The target is a DUF3791 domain-containing protein from Prevotellaceae.

Target sequence: MFSVKDIAEYIVALIAAFANYYQMTEVEAYRYLSSHGAIKVAHDFYDVMHTQSFDDMVQSMASYCRRNGGSL

Starting antibody Fv, numbered sequentially along each chain: VH: QVQLVQSGAEVKKPGSSVKVSCKASGGTMDDYAISWVRQAPGQGLEYLGEVLSVLDDANYNKKFKGRVTITADKSTSTAYMELSSLRSEDTAVYYCARMDAKRGSGSYIIAYWGQGTMVTVSS VL: DVVMTQSPLSLPVTLGQPASISCRSSQSLSKYSGSNYLNWFQQRPGQSPRRLIYKASNRDSGVPDRFSGSGSGTDFTLKISRVEAEDVGVYYCMQTVQFLYTFGQGTKLEIK

The two are predicted to dock like this:
Amino acid sequence: MFSVKDIAEYIVALIAAFANYYQMTEVEAYRYLSSHGAIKVAHDFYDVMHTQSFDDMVQSMASYCRRNGGSL
Amino acid sequence: QVQLVQSGAEVKKPGSSVKVSCKASGGTMDDYAISWVRQAPGQGLEYLGEVLSVLDDANYNKKFKGRVTITADKSTSTAYMELSSLRSEDTAVYYCARMDAKRGSGSYIIAYWGQGTMVTVSS
Amino acid sequence: DVVMTQSPLSLPVTLGQPASISCRSSQSLSKYSGSNYLNWFQQRPGQSPRRLIYKASNRDSGVPDRFSGSGSGTDFTLKISRVEAEDVGVYYCMQTVQFLYTFGQGTKLEIK
Repeated sequence: MFSVKDIAEYIVALIAAFANYYQMTEVEAYRYLSSHGAIKVAHDFYDVMHTQSFDDMVQSMASYCRRNGGSL
Repeated sequence: QVQLVQSGAEVKKPGSSVKVSCKASGGTMDDYAISWVRQAPGQGLEYLGEVLSVLDDANYNKKFKGRVTITADKSTSTAYMELSSLRSEDTAVYYCARMDAKRGSGSYIIAYWGQGTMVTVSS
Repeated sequence: DVVMTQSPLSLPVTLGQPASISCRSSQSLSKYSGSNYLNWFQQRPGQSPRRLIYKASNRDSGVPDRFSGSGSGTDFTLKISRVEAEDVGVYYCMQTVQFLYTFGQGTKLEIK
């Protein structure tokens, strides 16, 4: 029922937004987000997260990472 | 069985605050959002806001301009809605509702409602 | 905000006859994969609301098949093929395409 393509496109866009906000490469952003569990959260909670602004979700993802061992 | 049990009815004076609790059973709080909806006597439904515990993220209806605070306590599986600076037009039944937020647990839609909490604001 | 408009607001119906309720949104509720983020709730007198239909056309568990939802984009319909006495109450549509989530005004269904 769920489109794997839609979720993947959202996650790519979220990584790009995160990378732009923290002025890093998308590879660096992906590795950071993935290592702190944030990519799995974006996959698992897509239905809620995609209804929110990218600015809000970048900030929420950063906060989630900080609670899970992240320095940013 | 999913069950949402809310705290009892309250009678408040204008200018005071009210805090309504919503204890959720069935499942892990990180898997869903708790929404708050109110209904004034004889009126329709009005969305107040929600908390998504996994992200520690709360969003509010801007109509209330910071008068509403929505929180969740994962250790007790209880969500709270606090409304401050009460006015007579805040007299309503306040509902909590569960929105299944995690993929595979259901659709992102209000699925379960609490029994409602009547809040009466009178001078 | 997405404005949700229901019609009619009052719907007297003869027992056993069909009923139809319209819900219109101020912007499209279709997103990404073409899913329409429109829900229908029933509120019986003195009770909390109950989910009937999600994503415009999917019946919730335990909802009788005489209830059906249809529509896309900005125009949606809830139909009851044969109204029963237990169907009395107020029906609300709700959009969850974007926050702030919003309800229609409600349609009061009564047996005449």

All structures and outcomes here are computed, not measured, with each effect reflecting how a predicted interface is rated.

## Design 1: CDR-H2 and CDR-H3

Q: What does heavy-chain Leu55Glu/Tyr108Met do?

A: It ranks far worse than the starting design, which remains the parent. Heavy-chain Leu55 lies against target Val41, Met49, Ser60 and Tyr64, and heavy-chain Tyr108 against target Asp47 and Val48. The variant cannot be placed reliably. A charge in the largely hydrophobic patch is a plausible cost, but the two mutations are not separated.

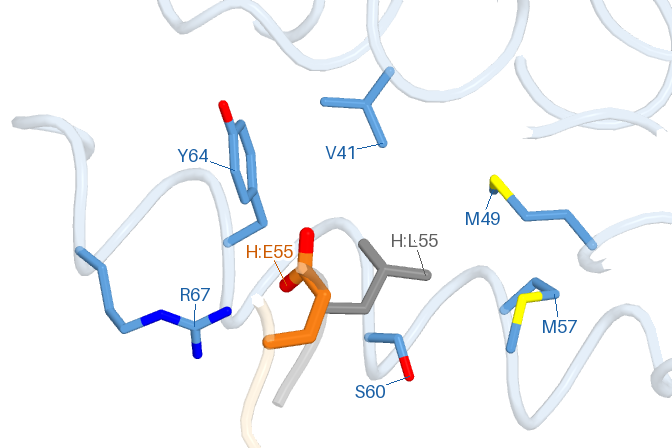
Heavy-chain Leu55Glu is laid onto the parent's pose near target Val41, Met49 and Tyr64, with the old side chain gray, the new one orange and target residues blue. Here and below, any dashes link polar atoms that lie close in one sampled model; the description keeps to bonds found in a majority of the models.

## Design 2: Heavy-chain position 55

Q: How does heavy-chain Leu55Tyr fare?

A: Predicted affinity is far lower, and the parent stays. No dependable binding geometry emerges, so the new contacts are unknown. Tyrosine keeps much of leucine's hydrophobic character, which suggests that its bulkier ring or its hydroxyl fits poorly beside target Val41 and Met49.

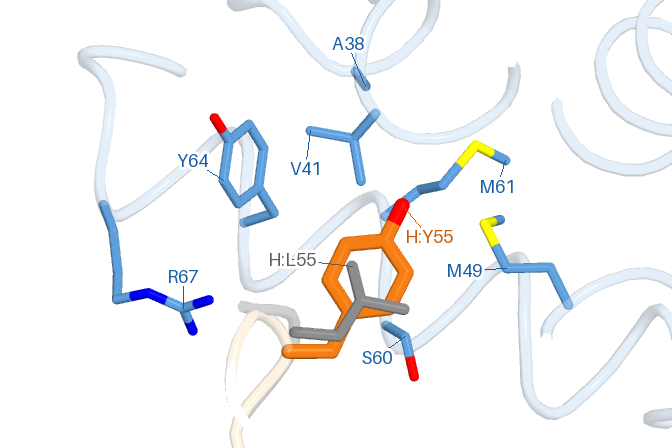
Heavy-chain Leu55Tyr is shown with target Val41, Met49, Ser60 and Tyr64.

## Design 3: CDR-H2 and CDR-L3

Q: What follows from heavy-chain Asp57Leu with light-chain Thr96Asp?

A: The design ranks far better and becomes the parent. Heavy-chain residue 57 trades a hydrogen bond to target Ser60 for packing against target Gln52. Light-chain residue 96 only grazes target Thr51, and now His50 too.

Nearby, heavy-chain Val54 takes over from Leu55 the contact with target Tyr64 and the backbone hydrogen bond to target Arg67. Leu55 also leaves target Val41, and its backbone bonds to target Ser60. Leucine at 57 may spare the cost of partly burying a charge, but neither mutation can be credited alone.

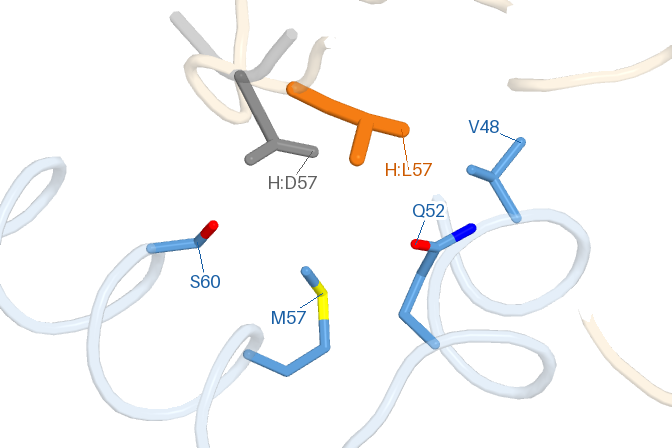
Heavy-chain Asp57Leu appears with target Val48, Gln52, Met57 and Ser60.

## Design 4: Heavy-chain 55 and light-chain 99

Q: How does heavy-chain Leu55Tyr do alongside light-chain Phe99Ile?

A: The pair is computed to be strongly unfavorable and is dropped. In the parent, Leu55 touches target Met49, and Phe99 shares a backbone hydrogen bond with target Thr51. The variant's placement is too uncertain to read. Design 2 suggests tyrosine could account for the loss, leaving isoleucine's effect unknown.

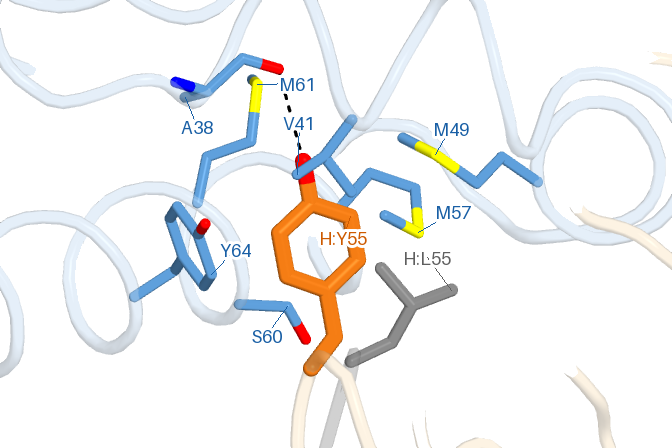
Heavy-chain Leu55Tyr is drawn among target Val41, Met49, Met61 and Tyr64.

## Design 5: Heavy-chain positions 54 and 59

Q: What about heavy-chain Val54Tyr/Asn59Leu?

A: It ranks far worse, so the parent is kept. Val54 nestles against target Phe45 and Tyr64, while Asn59 hydrogen-bonds to target Gln52. No trustworthy complex is predicted for the variant. Tyrosine may crowd the aromatic pair, and leucine's side chain cannot hydrogen-bond; either could be responsible.

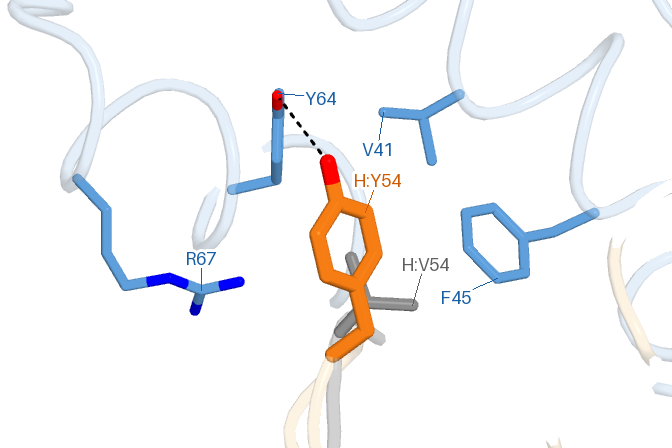
Heavy-chain Val54Tyr is shown beside target Phe45, Tyr64 and Arg67.

## Design 6: Heavy-chain position 52

Q: What is the effect of heavy-chain Leu52Ile?

A: Predicted affinity is much lower, and leucine stays. Both isomers contact target Val48, but the surroundings change. Heavy-chain Lys102 leaves target Phe45, and hydrogen bonds disappear between heavy-chain Asp56 and target Ser63 and between light-chain Tyr37 and target Asp6. In exchange, Lys102 gains a backbone bond with target Asp44, and heavy-chain Tyr108 meets target Asp47. Isoleucine branches closer to the backbone, which may shift how the loops sit.

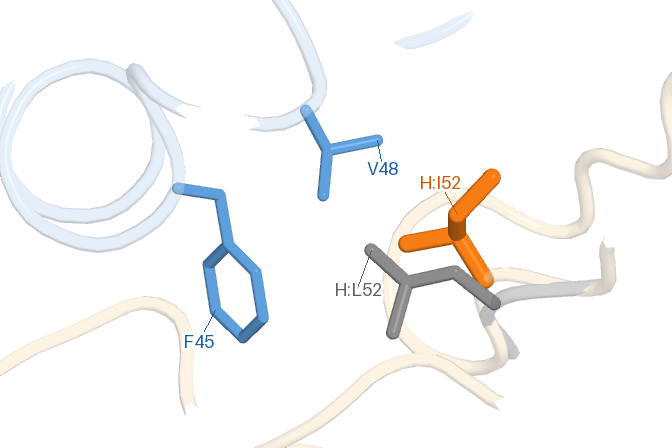
Heavy-chain Leu52Ile appears with target Phe45 and Val48.

## Design 7: Heavy-chain positions 101 and 108

Q: Where does heavy-chain Ala101Gly/Tyr108Phe, in CDR-H3, rank?

A: It is about level with the parent and is not adopted. Without alanine's methyl group, residue 101 only skims target Phe45, while residue 108 goes from a faint contact with target Asp47 to a backbone hydrogen bond. Heavy-chain Leu55 gains packing with target Val41, Met61 and Tyr64, but CDR-H2 loses hydrogen bonds to target Gln52, Ser60 and Ser63. These changes may cancel.

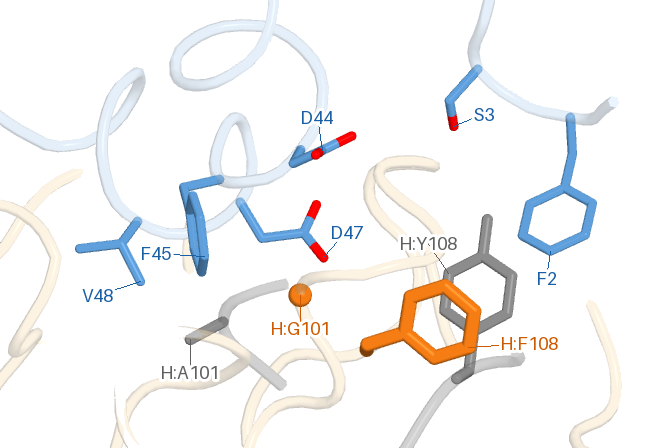
Heavy-chain Ala101Gly/Tyr108Phe is drawn with target Asp44, Phe45, Asp47 and Val48.

## Design 8: Heavy-chain position 100

Q: What happens with heavy-chain Asp100Asn?

A: It is computed to be favorable, and this design becomes the parent. Either residue only brushes target Asp47. Hydrogen bonds from CDR-H2 to target Ser60 and Ser63 vanish, as does light-chain Lys55's contact with target Phe2, so the contacts do not explain the gain. The neutral amide may relieve repulsion from target Asp47.

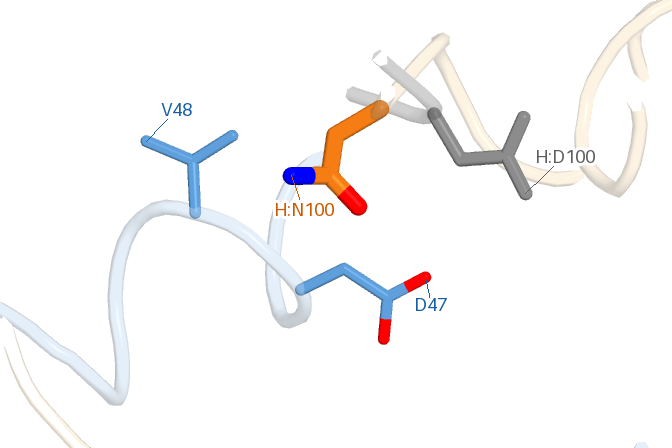
Heavy-chain Asp100Asn is shown near target Asp47 and Val48.

## Design 9: CDR-H1

Q: How does heavy-chain Asp30Lys/Tyr32Arg compare?

A: Predicted affinity is essentially unchanged, and the parent stands. The original residues graze target Phe45, whereas their positively charged replacements make no lasting contact. The CDR-H2 hydrogen bonds to target Ser60 and Ser63 return without evident benefit. Both mutated positions seem peripheral.

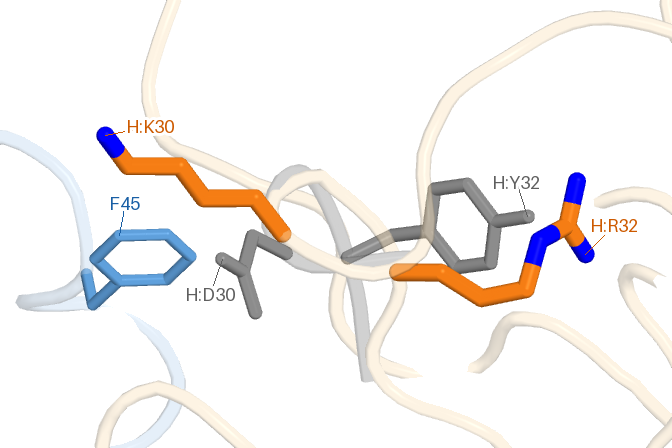
Heavy-chain Asp30Lys/Tyr32Arg appears with target Phe45.

## Design 10: Heavy-chain position 103

Q: What does heavy-chain Arg103Lys change?

A: The design ranks about the same, so arginine is retained. Both residues bond backbone to backbone with target Asp44, an interaction that needs no particular side chain. Lysine adds a salt bridge to target Asp47, and light-chain Tyr37 gains packing against target Tyr46. The bridge may merely repay the cost of shedding water.

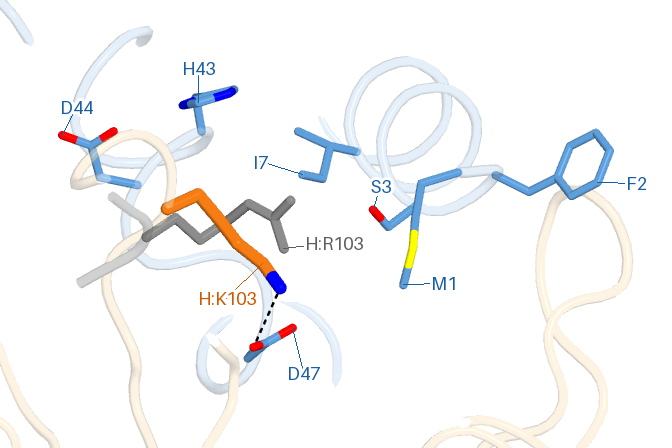
Heavy-chain Arg103Lys is drawn with target Ile7, His43, Asp44 and Asp47.

## Design 11: CDR-L2

Q: How does light-chain Asn58Met fare?

A: It is computed to be roughly neutral and is not carried forward. Neither side chain holds a contact with the target, which probably explains the indifference. Nearby, light-chain Lys55 regains its contact with target Phe2.

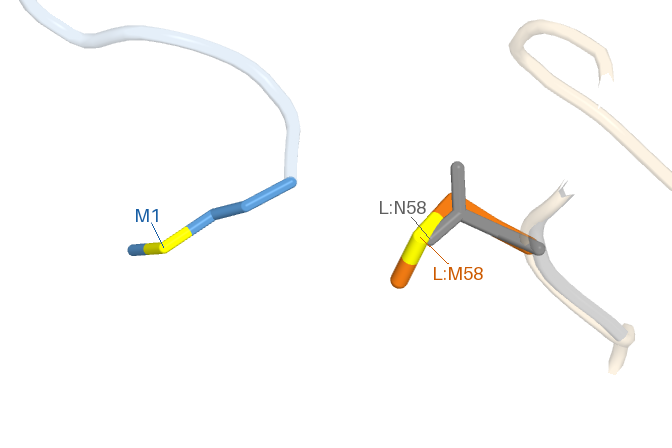
Light-chain Asn58Met is shown with target Met1.

## Design 12: Heavy-chain position 108

Q: What comes of heavy-chain Tyr108Leu?

A: The ranking hardly moves, and the parent stays. Tyrosine rests against target Asp47, while leucine has no consistent partner. Light-chain Tyr37 gains packing with target Tyr46. The ring at heavy-chain 108 appears dispensable in this parent.

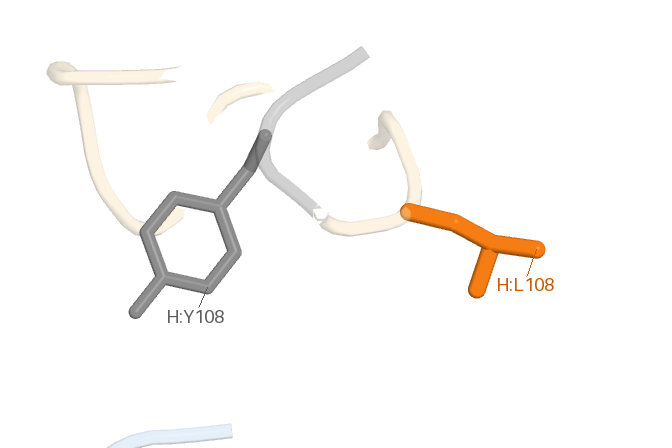
Heavy-chain Tyr108Leu is shown with the parent laid onto the new pose and no target residue close enough to draw.

## Design 13: Heavy-chain positions 57 and 99

Q: What is the result of heavy-chain Leu57Asp/Met99Gly?

A: Predicted affinity is lower, and both mutations are discarded. Residue 57 gives up packing against target Gln52 and recovers its hydrogen bond to target Ser60. Residue 99 has no persistent target contact in either form, although heavy-chain Tyr108 gains a backbone bond to target Asp47 and heavy-chain Ile109 now meets target Asp47 and Val48. Like design 3, this fits a preference for leucine at 57, but glycine could also loosen CDR-H3.

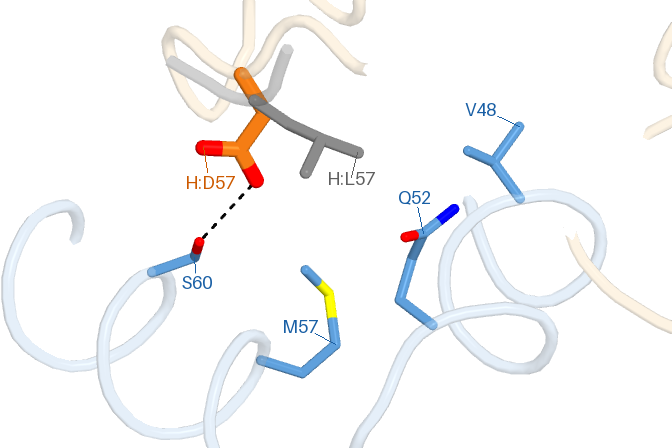
Heavy-chain Leu57Asp appears with target Val48, Gln52, Met57 and Ser60.

## Design 14: Heavy-chain position 56

Q: How does heavy-chain Asp56Tyr rank?

A: It roughly ties with the parent, which is kept. A salt bridge to target Arg67 becomes packing against the same residue, a plausible exchange because arginine pairs with both carboxylates and aromatic rings. Heavy-chain Glu50 and Leu57 lose their contacts with target Gln52, perhaps offset by gains elsewhere at target Phe2, Tyr46 and Asp47.

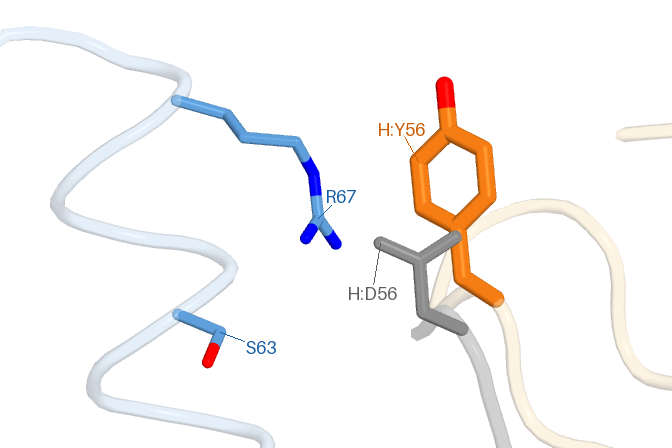
Heavy-chain Asp56Tyr is drawn beside target Ser63 and Arg67.

## Design 15: CDR-H2 and CDR-L1

Q: What does heavy-chain Leu55Asn do together with light-chain Tyr37Val?

A: The combination ranks far worse and is set aside. In the parent, Leu55 sits against target Val41 and Met49, while Tyr37 hydrogen-bonds to target Asp6 and Tyr46 and leans on target His50. The variant yields no convincing arrangement. Asparagine brings polarity to a hydrophobic patch, and valine lacks tyrosine's reach and hydroxyl, so either or both may matter.

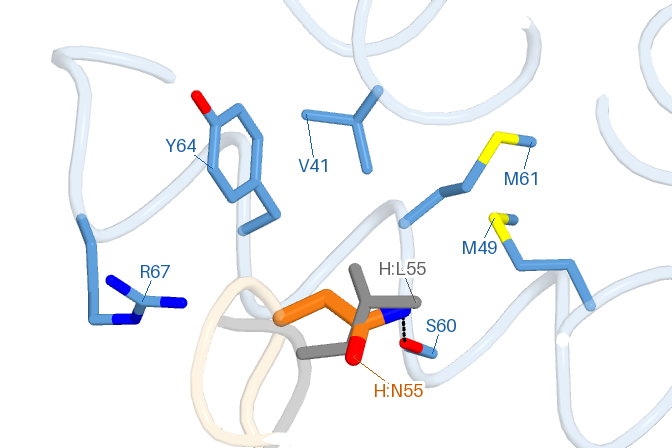
Heavy-chain Leu55Asn is shown with target Val41, Met49 and Tyr64.

## The resulting antibody

Design 8 is the best overall, carrying heavy-chain Asp57Leu/Asp100Asn and light-chain Thr96Asp. It ranks far better than the start, and its interface is predicted with moderate confidence.

Final sequence: VH: QVQLVQSGAEVKKPGSSVKVSCKASGGTMDDYAISWVRQAPGQGLEYLGEVLSVLDLANYNKKFKGRVTITADKSTSTAYMELSSLRSEDTAVYYCARMNAKRGSGSYIIAYWGQGTMVTVSS VL: DVVMTQSPLSLPVTLGQPASISCRSSQSLSKYSGSNYLNWFQQRPGQSPRRLIYKASNRDSGVPDRFSGSGSGTDFTLKISRVEAEDVGVYYCMQDVQFLYTFGQGTKLEIK

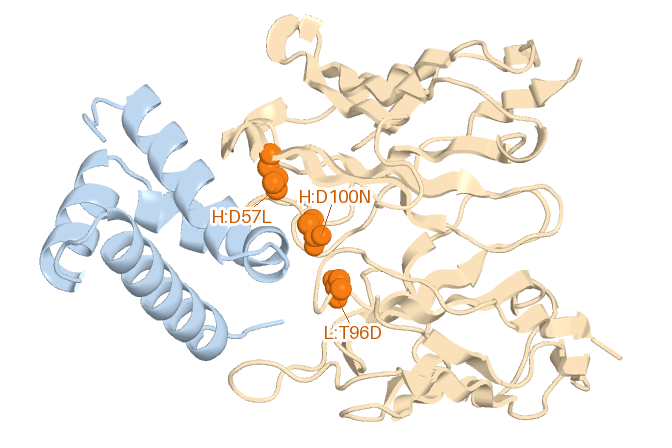
The whole final complex has the target in pale blue, the binder in pale orange and side chains that differ from the start as orange spheres.

Q: What does this target want from a binder?

A: The predictions favor aliphatic CDR-H2 side chains against target Val41, Phe45, Val48 and Met49, namely heavy-chain Leu52, Val54 and Leu55. Shape seems to matter, since Leu52Ile and Leu55Tyr each rank far worse alone. Neutral asparagine is preferred to aspartate at heavy-chain 100, near target Asp47. Heavy-chain Leu57 and light-chain Asp96 are favored as a pair.

The modelled interface also uses polar side chains at heavy-chain Glu50 and Asn59 to bond with target Gln52. Light-chain Tyr32, Ser33, Ser35 and Tyr37 supply rings and hydroxyls around target Asp6, and light-chain Phe99 and Tyr101 hold target Thr51, though none of these is tested alone.

Heavy-chain positions 30, 32, 56, 101, 103 and 108 and light-chain 58 tolerate the replacements tried, without gain. On the weaker evidence of paired mutations, the predictions discourage charged or polar residues at heavy-chain 55, extra bulk at heavy-chain 54, and removing the hydrogen-bonding side chains at heavy-chain 59 or light-chain 37.